# Redesigning a minibinder against a pyrroline-5-carboxylate reductase dimerisation domain, one change at a time

The target is the pyrroline-5-carboxylate reductase dimerisation domain-containing protein, from Bacteria.

Target sequence: MATALSASGPAYVFLFIETLIDAGVYLGMARDVARQLALHTVLGSAQLVKETGSHPAVLKDMVTSPGGTTIEAVRAFEDGGFRATIFSAVNAAYEKSKALGG

Starting minibinder: SIKDLIKKVKKSVDNADGKTNEEIADDVIKILEDNRDIATPKKIKRVARLLLKNAKRIKKPELFKMLVMAVVISVLASQ

Predicted structure:
């Protein structure tokens, strides 16, 4: 169980960071600037969860303005099935790990 | 608290319509300077350097606002 998250999990995060960088470039950022944005975003968010001990949903709400750009991005994640994608990826890694250990 | 300070910065960024990137950065730096119990001088200096260095490099204010939030959260939450 923990192997699916801990052993395979870094790959999911590297993929996410890569995609954030590409999105920044798509929007007109120089790639090195997009990289700094992506790294600060991922690292800073994870550190804030750890430092505060707060539920991630609370911190997400804290940075989501009514009718702002953040809630539009959240809606796009929901429309794209982001949560379901994470569940499917973790389960695929878990099932493969079980098969190999079997 | 660190959460309250981040909320203050978010509000400043949200209300920054018509401001230049440099003005947005200056406003944020002032907020941090007014909250030195959380934002140490070293952290303020690091935020200021990162924001002002990139202010010229990001033409779209909405993208700069994203950088501001990412940098502030990362620096304030750091050891």
């Amino acid at each position: 169980m923990a192997t699916a998250l801990s052993a395979s999990g870094p790959a999911y995060v590297f993929l996410f960071i890569e995609t954030l960088i590409d999105a920044g470039v798509y929007l007109g950022m120089a790639r090195d600037v997009a990289r700094q944005l992506a790294l600060h975003t991922v690292l800073g968010s994870a550190q804030l969860v750890k430092e505060t001990g707060s539920h991630p949903a609370v911190l997400k709400d804290m940075v989501t303005s009514p009718g702002g750009t953040t809630i539009e991005a959240v809606r796009a994640f929901e429309d794209g099935g982001f949560r379901a994608t994470i569940f499917s990826a973790v389960n695929a890694a878990y099932e493969k790990s079980k098969a190999l250990g079997g | 608290s660190i959460k309250d300070l981040i909320k203050k910065v978010k509000k400043s960024v949200d209300n920054a319509d018509g401001k230049t990137n440099e003005e947005i950065a200056d406003d944020v730096i002032k907020i941090l300077e007014d909250n030195r119990d959380i934002a140490t001088p070293k952290k303020i200096k690091r935020v200021a350097r990162l924001l002002l260095k990139n202010a010229k490099r990001i033409k779209k204010p909405e993208l700069f606002k994203m950088l501001v939030m990412a940098v502030v959260i990362s620096v304030l939450a750091s050891q």

Every structure and every binding effect described here was computed; nothing was measured in a lab.

## L67->P with A70->S

This variant carried two changes in the binder's helix 4, L67->P and A70->S, and together they were predicted to be strongly deleterious. The starting design stayed the incumbent. Before the changes, L67 lay against the target's L37, and A70 sat one helical turn further along, against the target's H40 and T41. Afterwards the model could not place the binder reliably, so no new contacts can be read. Proline lacks the backbone N-H that a helix normally uses for hydrogen bonding, so it may have disturbed helix 4. Because the changes came together, the serine's share is unknown.

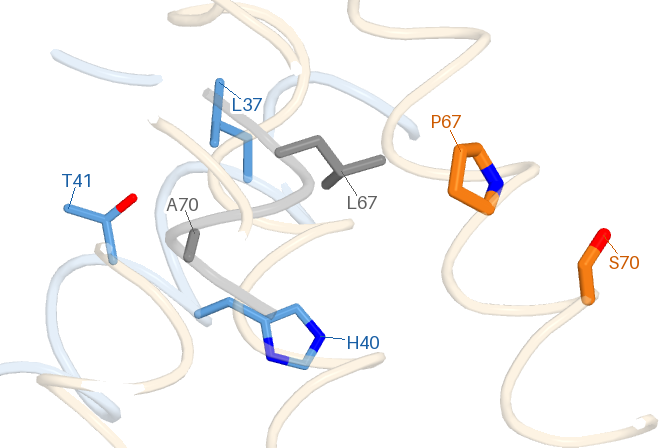
Close-up of L67->P and A70->S, laid onto the earlier design's pose, with the old side chains in gray, the new ones in orange and the target's L37, H40 and T41 in blue. Only one of the repeated predictions is pictured each time, with dashes for its possible hydrogen bonds; the discussion ignores those that don't recur across predictions.

## L67->F

The same helix 4 position, now changed alone to phenylalanine: L67->F was predicted to be beneficial, and F67 was carried forward in the new incumbent. L67 had touched only the target's L37. F67 kept that contact and also reached the target's Q36. Nearby, the binder's N54 gained a hydrogen bond to Q36, while the binder's M66 let go of L37. A likely reason is size: the larger aromatic side chain can cover more of the target's surface here than leucine did.

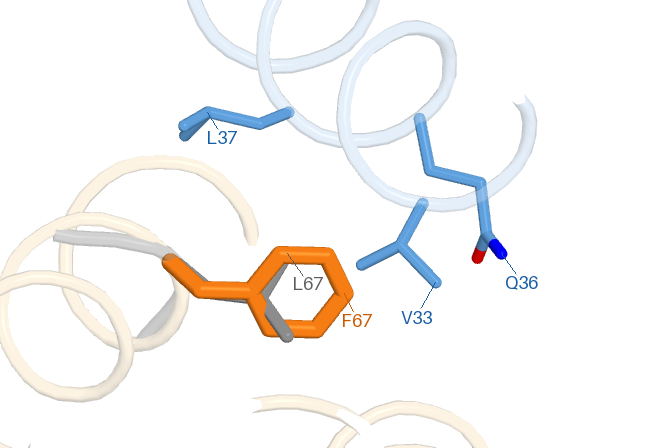
Close-up of L67->F, with the target's V33, Q36 and L37.

## F67->P with S74->H

Here F67->P was paired with S74->H, a second change further along helix 4. The pair ranked far lower than the incumbent, which was kept. F67 had been resting on the target's Q36 and L37, and S74 had been hydrogen-bonded to the target's H40. Neither replacement had a dependable modelled position, so their contacts are unknown. Proline's poor fit within a helix is again a plausible cause, but this variant cannot say whether histidine at 74 helped or hurt.

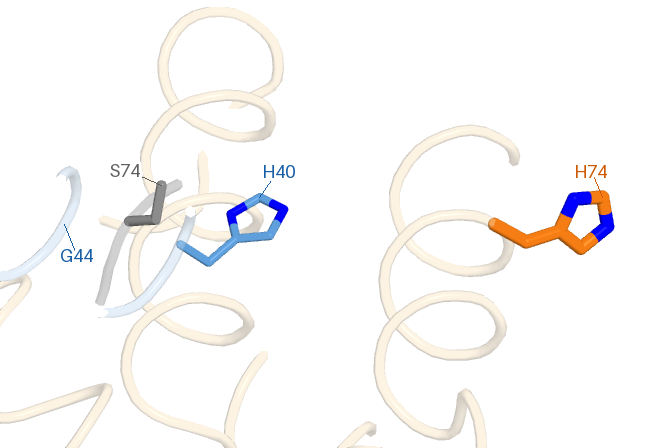
Close-up of S74->H, laid onto the earlier design's pose, with the target's H40 and G44.

## R46->F with K60->N

R46->F, in helix 3, was combined with K60->N, in the loop before helix 4. This variant was computed to be unfavorable, so neither change was kept. Position 46 only grazed the target's H40, with arginine and with phenylalanine alike. Position 60 changed more: the K60 side chain had hydrogen-bonded to the backbone of the target's L27, and N60 made no lasting contact. Asparagine's shorter side chain may simply not reach. Elsewhere the binder's I2 lost the target's L48 and N54 lost its hydrogen bond to Q36, while K3 gained a contact with T52. The loss at 60 is the clearest local difference, though the two changes were never separated.

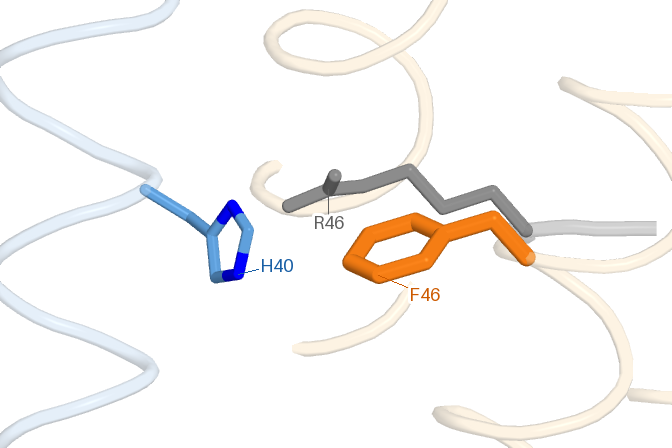
Close-up of R46->F, with the target's H40.

## I31->T with K53->E

These two changes, I31->T in helix 2 and K53->E in helix 3, were at positions with no steady contact with the target. Together they were predicted to be beneficial, and both T31 and E53 were carried forward. Neither new residue touched the target either. What differed was in helix 1, where the binder's K3 picked up a contact with the target's T52 and K10 gained a hydrogen bond to S65. How changes at 31 and 53 would lead to that is not evident from the contacts, and the benefit cannot be assigned to one of them.

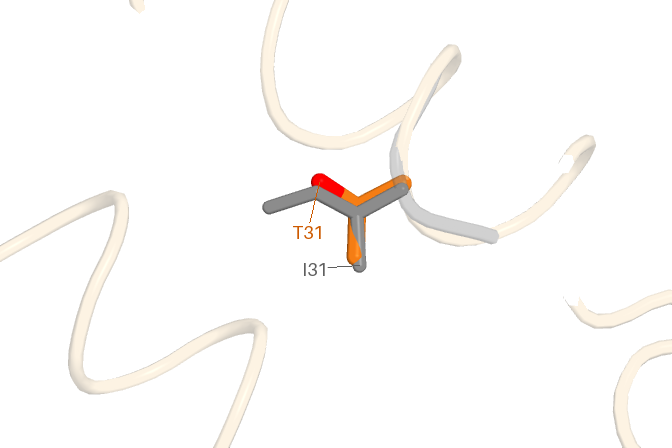
Close-up of I31->T, where no target residue is close enough to be drawn.

## F67->Y

Adding a hydroxyl group to the ring at position 67, F67->Y, was predicted to be neutral, and the incumbent kept its phenylalanine. Y67 held the same contacts with the target's Q36 and L37 and added a hydrogen bond to Q36. That extra bond brought no predicted gain. One possible reading is that the polar hydroxyl gave up about as much in leaving water as it earned from the glutamine.

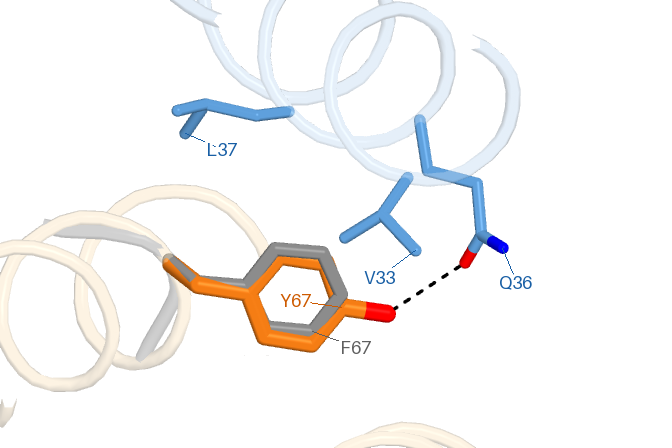
Close-up of F67->Y, with the target's V33, Q36 and L37.

## I2->M with K3->L

This variant changed two neighbors at the start of helix 1, I2->M and K3->L. It ranked lower than the incumbent and was set aside. M2 did what I2 had done, lying against the target's L48. L3 kept K3's contacts with the target's T52, L59 and M62 and added L48, but the hydrogen bond to S54 was gone. Leucine has no polar group to replace it, which may account for the predicted loss. With both positions altered, the methionine's effect stays open.

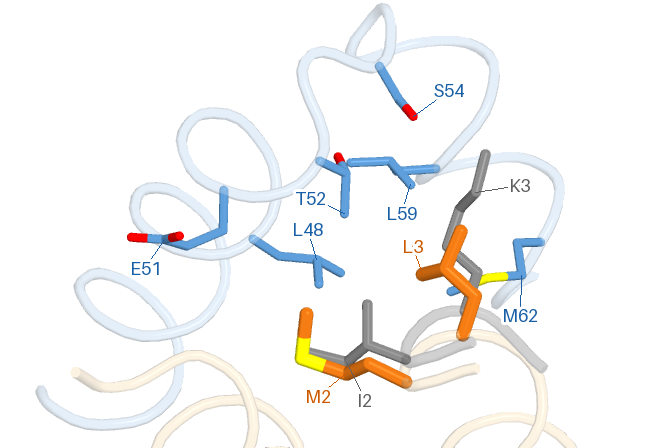
Close-up of I2->M and K3->L, with the target's L48, E51, T52, S54, L59 and M62.

## K3->A

Cutting the side chain at position 3 down to a methyl group, K3->A, was computed to be unfavorable, and K3 stayed. The lysine had touched the target's T52, L59 and M62 and hydrogen-bonded to S54. A3 kept only a marginal contact with M62, and the binder's neighboring I2 lost the target's L48. Alanine is probably too small to cover this surface, and it cannot make the side-chain hydrogen bond.

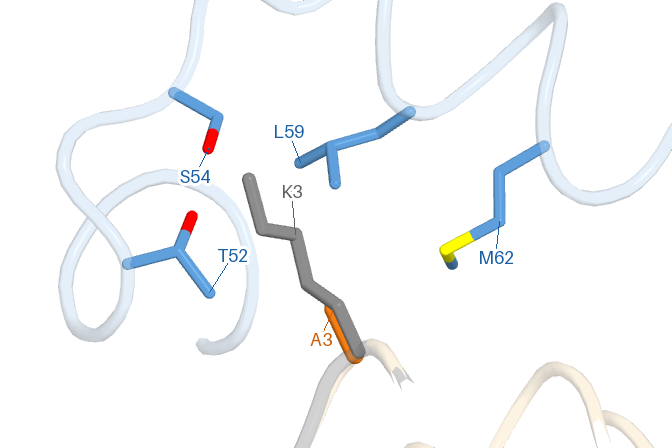
Close-up of K3->A, with the target's T52, S54, L59 and M62.

## F67->R

A long, positively charged side chain replaced the ring in F67->R. The change was predicted to be strongly deleterious, and F67 remained in the incumbent. The phenylalanine had covered the target's Q36 and L37; with arginine, the model offered no reliable placement, so its contacts cannot be described. A charge is costly to bury beside a nonpolar residue such as L37, which is a reasonable explanation but not one the model shows directly.

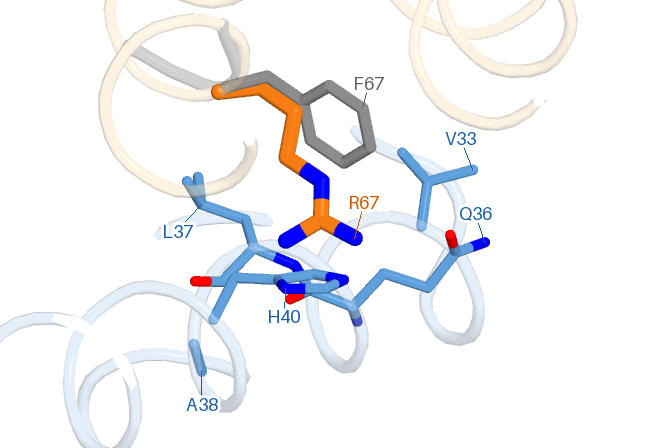
Close-up of F67->R, laid onto the earlier design's pose, with the target's V33, Q36, L37, A38 and H40.

## I6->Y

In helix 1, I6->Y put a bulky aromatic where a mid-sized aliphatic had been. The variant ranked far lower than the incumbent, so I6 was retained. I6 had sat against the target's L48 and M62. Y6 kept M62, lost L48 and touched V63 instead. Its neighbors suffered too: the binder's K7 lost M62, and K10 lost both V63 and its hydrogen bond to S65. Tyrosine may be too large for this spot, displacing the contacts around it.

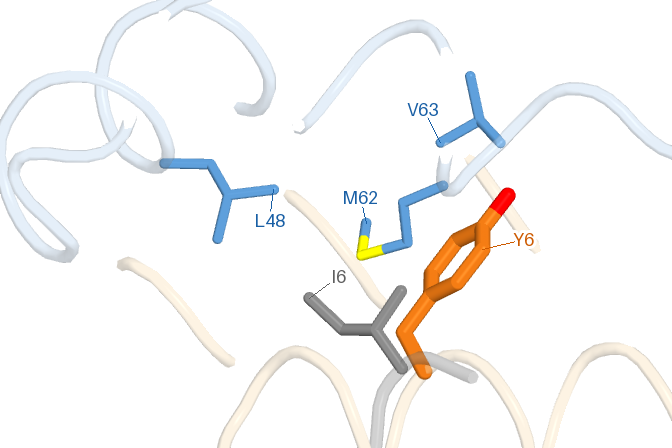
Close-up of I6->Y, with the target's L48, M62 and V63.

## F67->L

F67->L put the starting design's leucine back into the improved background. It was predicted to be deleterious, and phenylalanine was kept. L67 still met the target's L37 but no longer touched Q36, while the binder's M66 regained its contact with L37. This mirrors the earlier swap in the other direction and supports the same inference: leucine's smaller side chain covers less of the target here.

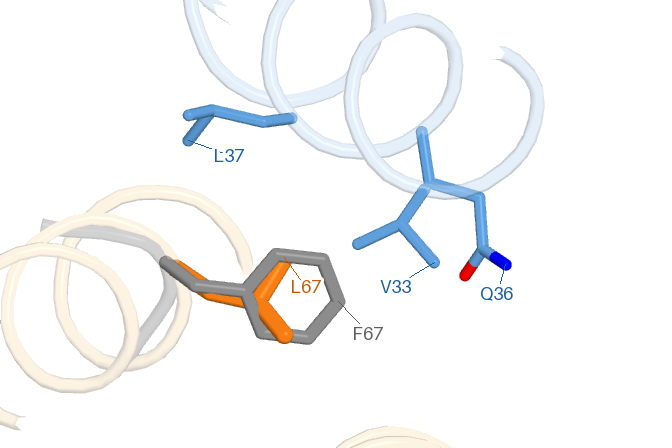
Close-up of F67->L, with the target's V33, Q36 and L37.

## K3->L

Tested without any change at position 2, K3->L was still computed to be unfavorable, and the incumbent kept its lysine. L3 touched the target's T52, L59 and M62, plus L48, so the nonpolar contacts were not lacking. Missing were the hydrogen bond to S54 and the contact between the binder's I2 and L48. The comparison suggests that lysine's polar end matters as well as its chain, and that leucine supplies only part of what this position needs.

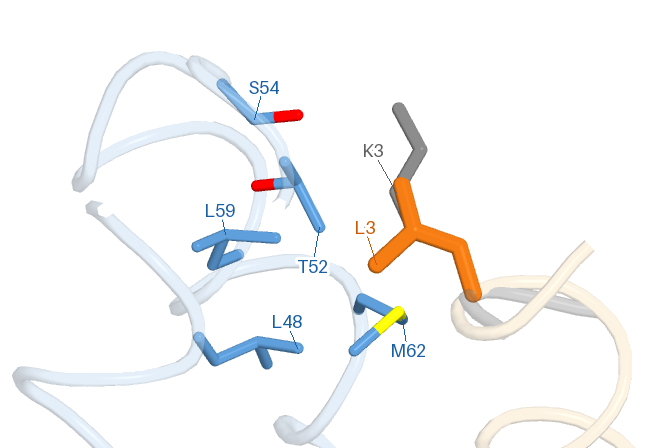
Close-up of K3->L, with the target's L48, T52, S54, L59 and M62.

## F67->I

The branched aliphatic in F67->I was predicted to be strongly deleterious, and F67 stayed in place. I67 kept the target's L37 and lost Q36, just as leucine had. In addition, the binder's I58 lost its contact with the target's M29. Less coverage than phenylalanine fits the direction of the result, but the contacts do not fully explain why isoleucine fared so much worse.

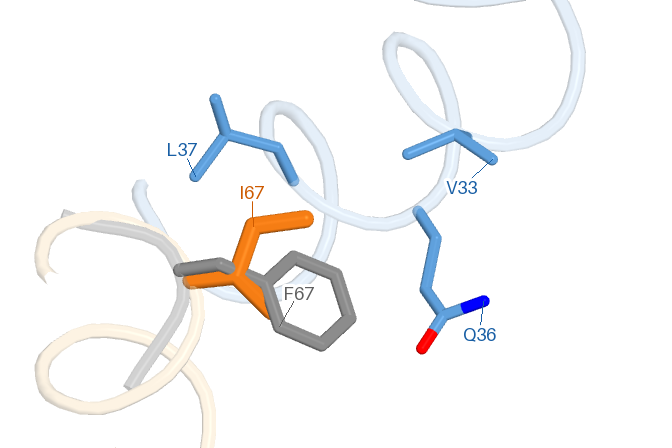
Close-up of F67->I, with the target's V33, Q36 and L37.

## S74->D

S74->D introduced a negative charge late in helix 4. It was predicted to be beneficial, and D74 entered the new incumbent. S74 had hydrogen-bonded to the target's H40 and rested against it. D74 did both and also touched G44, although the binder's K3 lost its contact with T52. Histidine can carry a positive charge, so an acidic partner may suit H40 better than a neutral one.

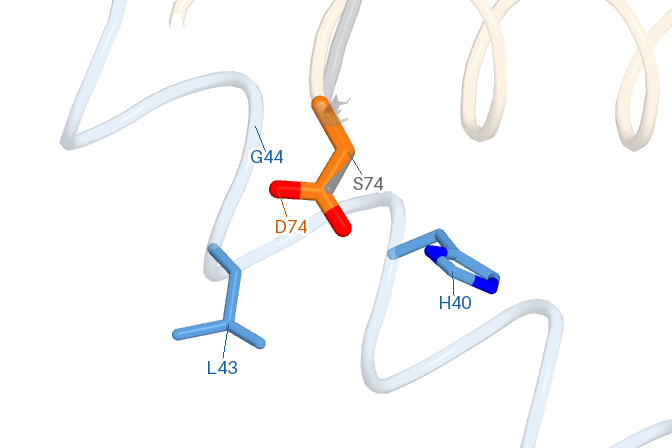
Close-up of S74->D, with the target's H40, L43 and G44.

## R57->M

R57->M removed a positive charge at the end of helix 3. This variant ranked far lower than the incumbent, and R57 was kept. The arginine had formed a salt bridge with the target's D32 while lying against V33. M57 preserved the V33 contact but, being uncharged, could not pair with D32. Losing that charge pairing is the likeliest reason for the large predicted drop.

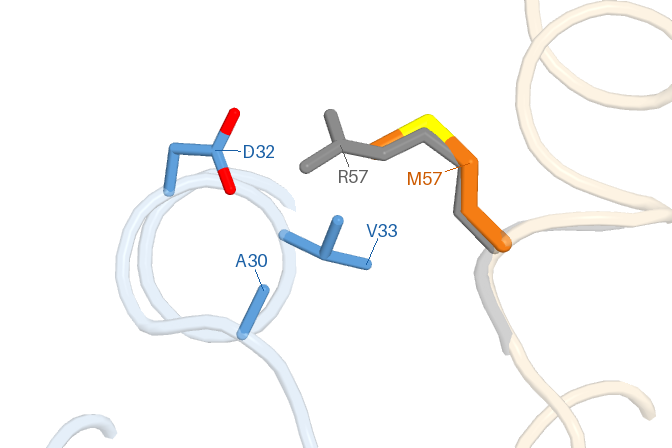
Close-up of R57->M, with the target's A30, D32 and V33.

## A70->S

The serine first seen beside a proline was now tried alone, and A70->S was predicted to be neutral. The incumbent kept its alanine. S70 held A70's contacts with the target's H40 and T41 and added a hydrogen bond to T41, with no predicted gain. The cost of taking a polar group out of water may have offset the new bond. The result also makes proline the likelier culprit in the first variant, though the background had changed since then.

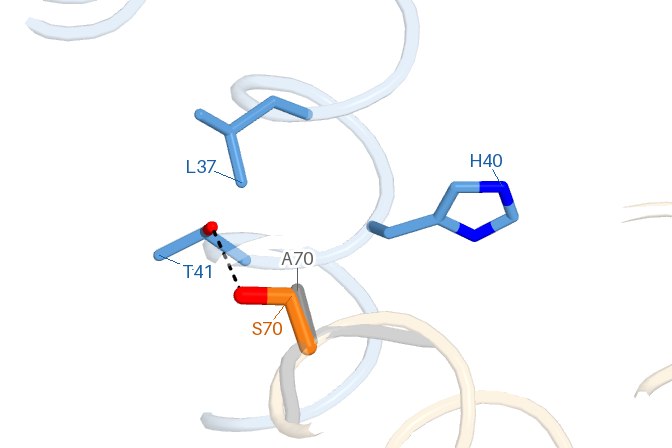
Close-up of A70->S, with the target's L37, H40 and T41.

## The final design

The overall best was the variant that brought in S74->D. It differs from the start by I31->T, K53->E, L67->F and S74->D, and is predicted to be far better.

Final sequence: SIKDLIKKVKKSVDNADGKTNEEIADDVIKTLEDNRDIATPKKIKRVARLLLENAKRIKKPELFKMFVMAVVIDVLASQ

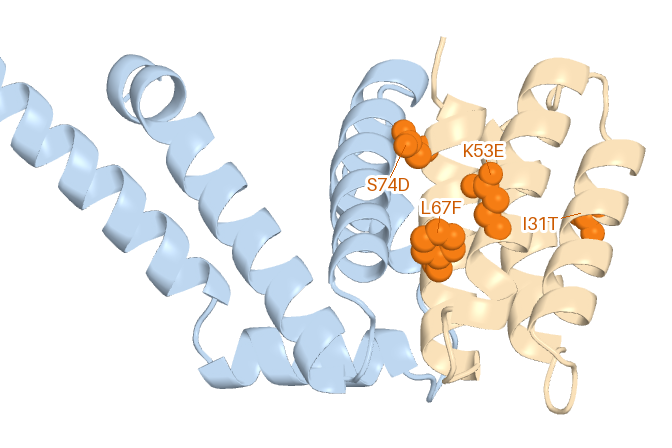
The whole final complex, with the target in pale blue, the binder in pale orange and the side chains that differ from the start as orange spheres.

## What this target wants from a binder

The predictions favor a large aromatic at position 67, against the target's Q36 and L37. Phenylalanine and tyrosine ranked alike, leucine lower, and isoleucine and arginine far lower. Proline is best avoided there: both variants carrying it collapsed in the predictions, though each also had a second change.

In helix 1, the predictions favor a lysine at 3, whose side chain combines nonpolar contact with L59 and M62 and a hydrogen bond to S54; neither alanine nor leucine matched it. Position 6 favors isoleucine, against L48 and M62, over the bulkier tyrosine.

Charge matters where the target offers a partner. R57 should keep its salt bridge with D32, since methionine there was predicted to cost a great deal. An acid at 74 suits H40. K60's bond to the backbone of L27 looks worth keeping, but it was only tested alongside a change at 46.

Small side chains are enough at 70, beside H40 and T41, where alanine and serine ranked equally. The binder's L63, V71 and I73 add nonpolar contacts with L27, M29, H40, G44 and L48, but were never varied, so their importance is untested. Finally, T31 and E53 came as a predicted benefit without touching the target, a reminder that contacts alone do not explain every gain, and that an extra hydrogen bond, as with Y67 or S70, need not bring one.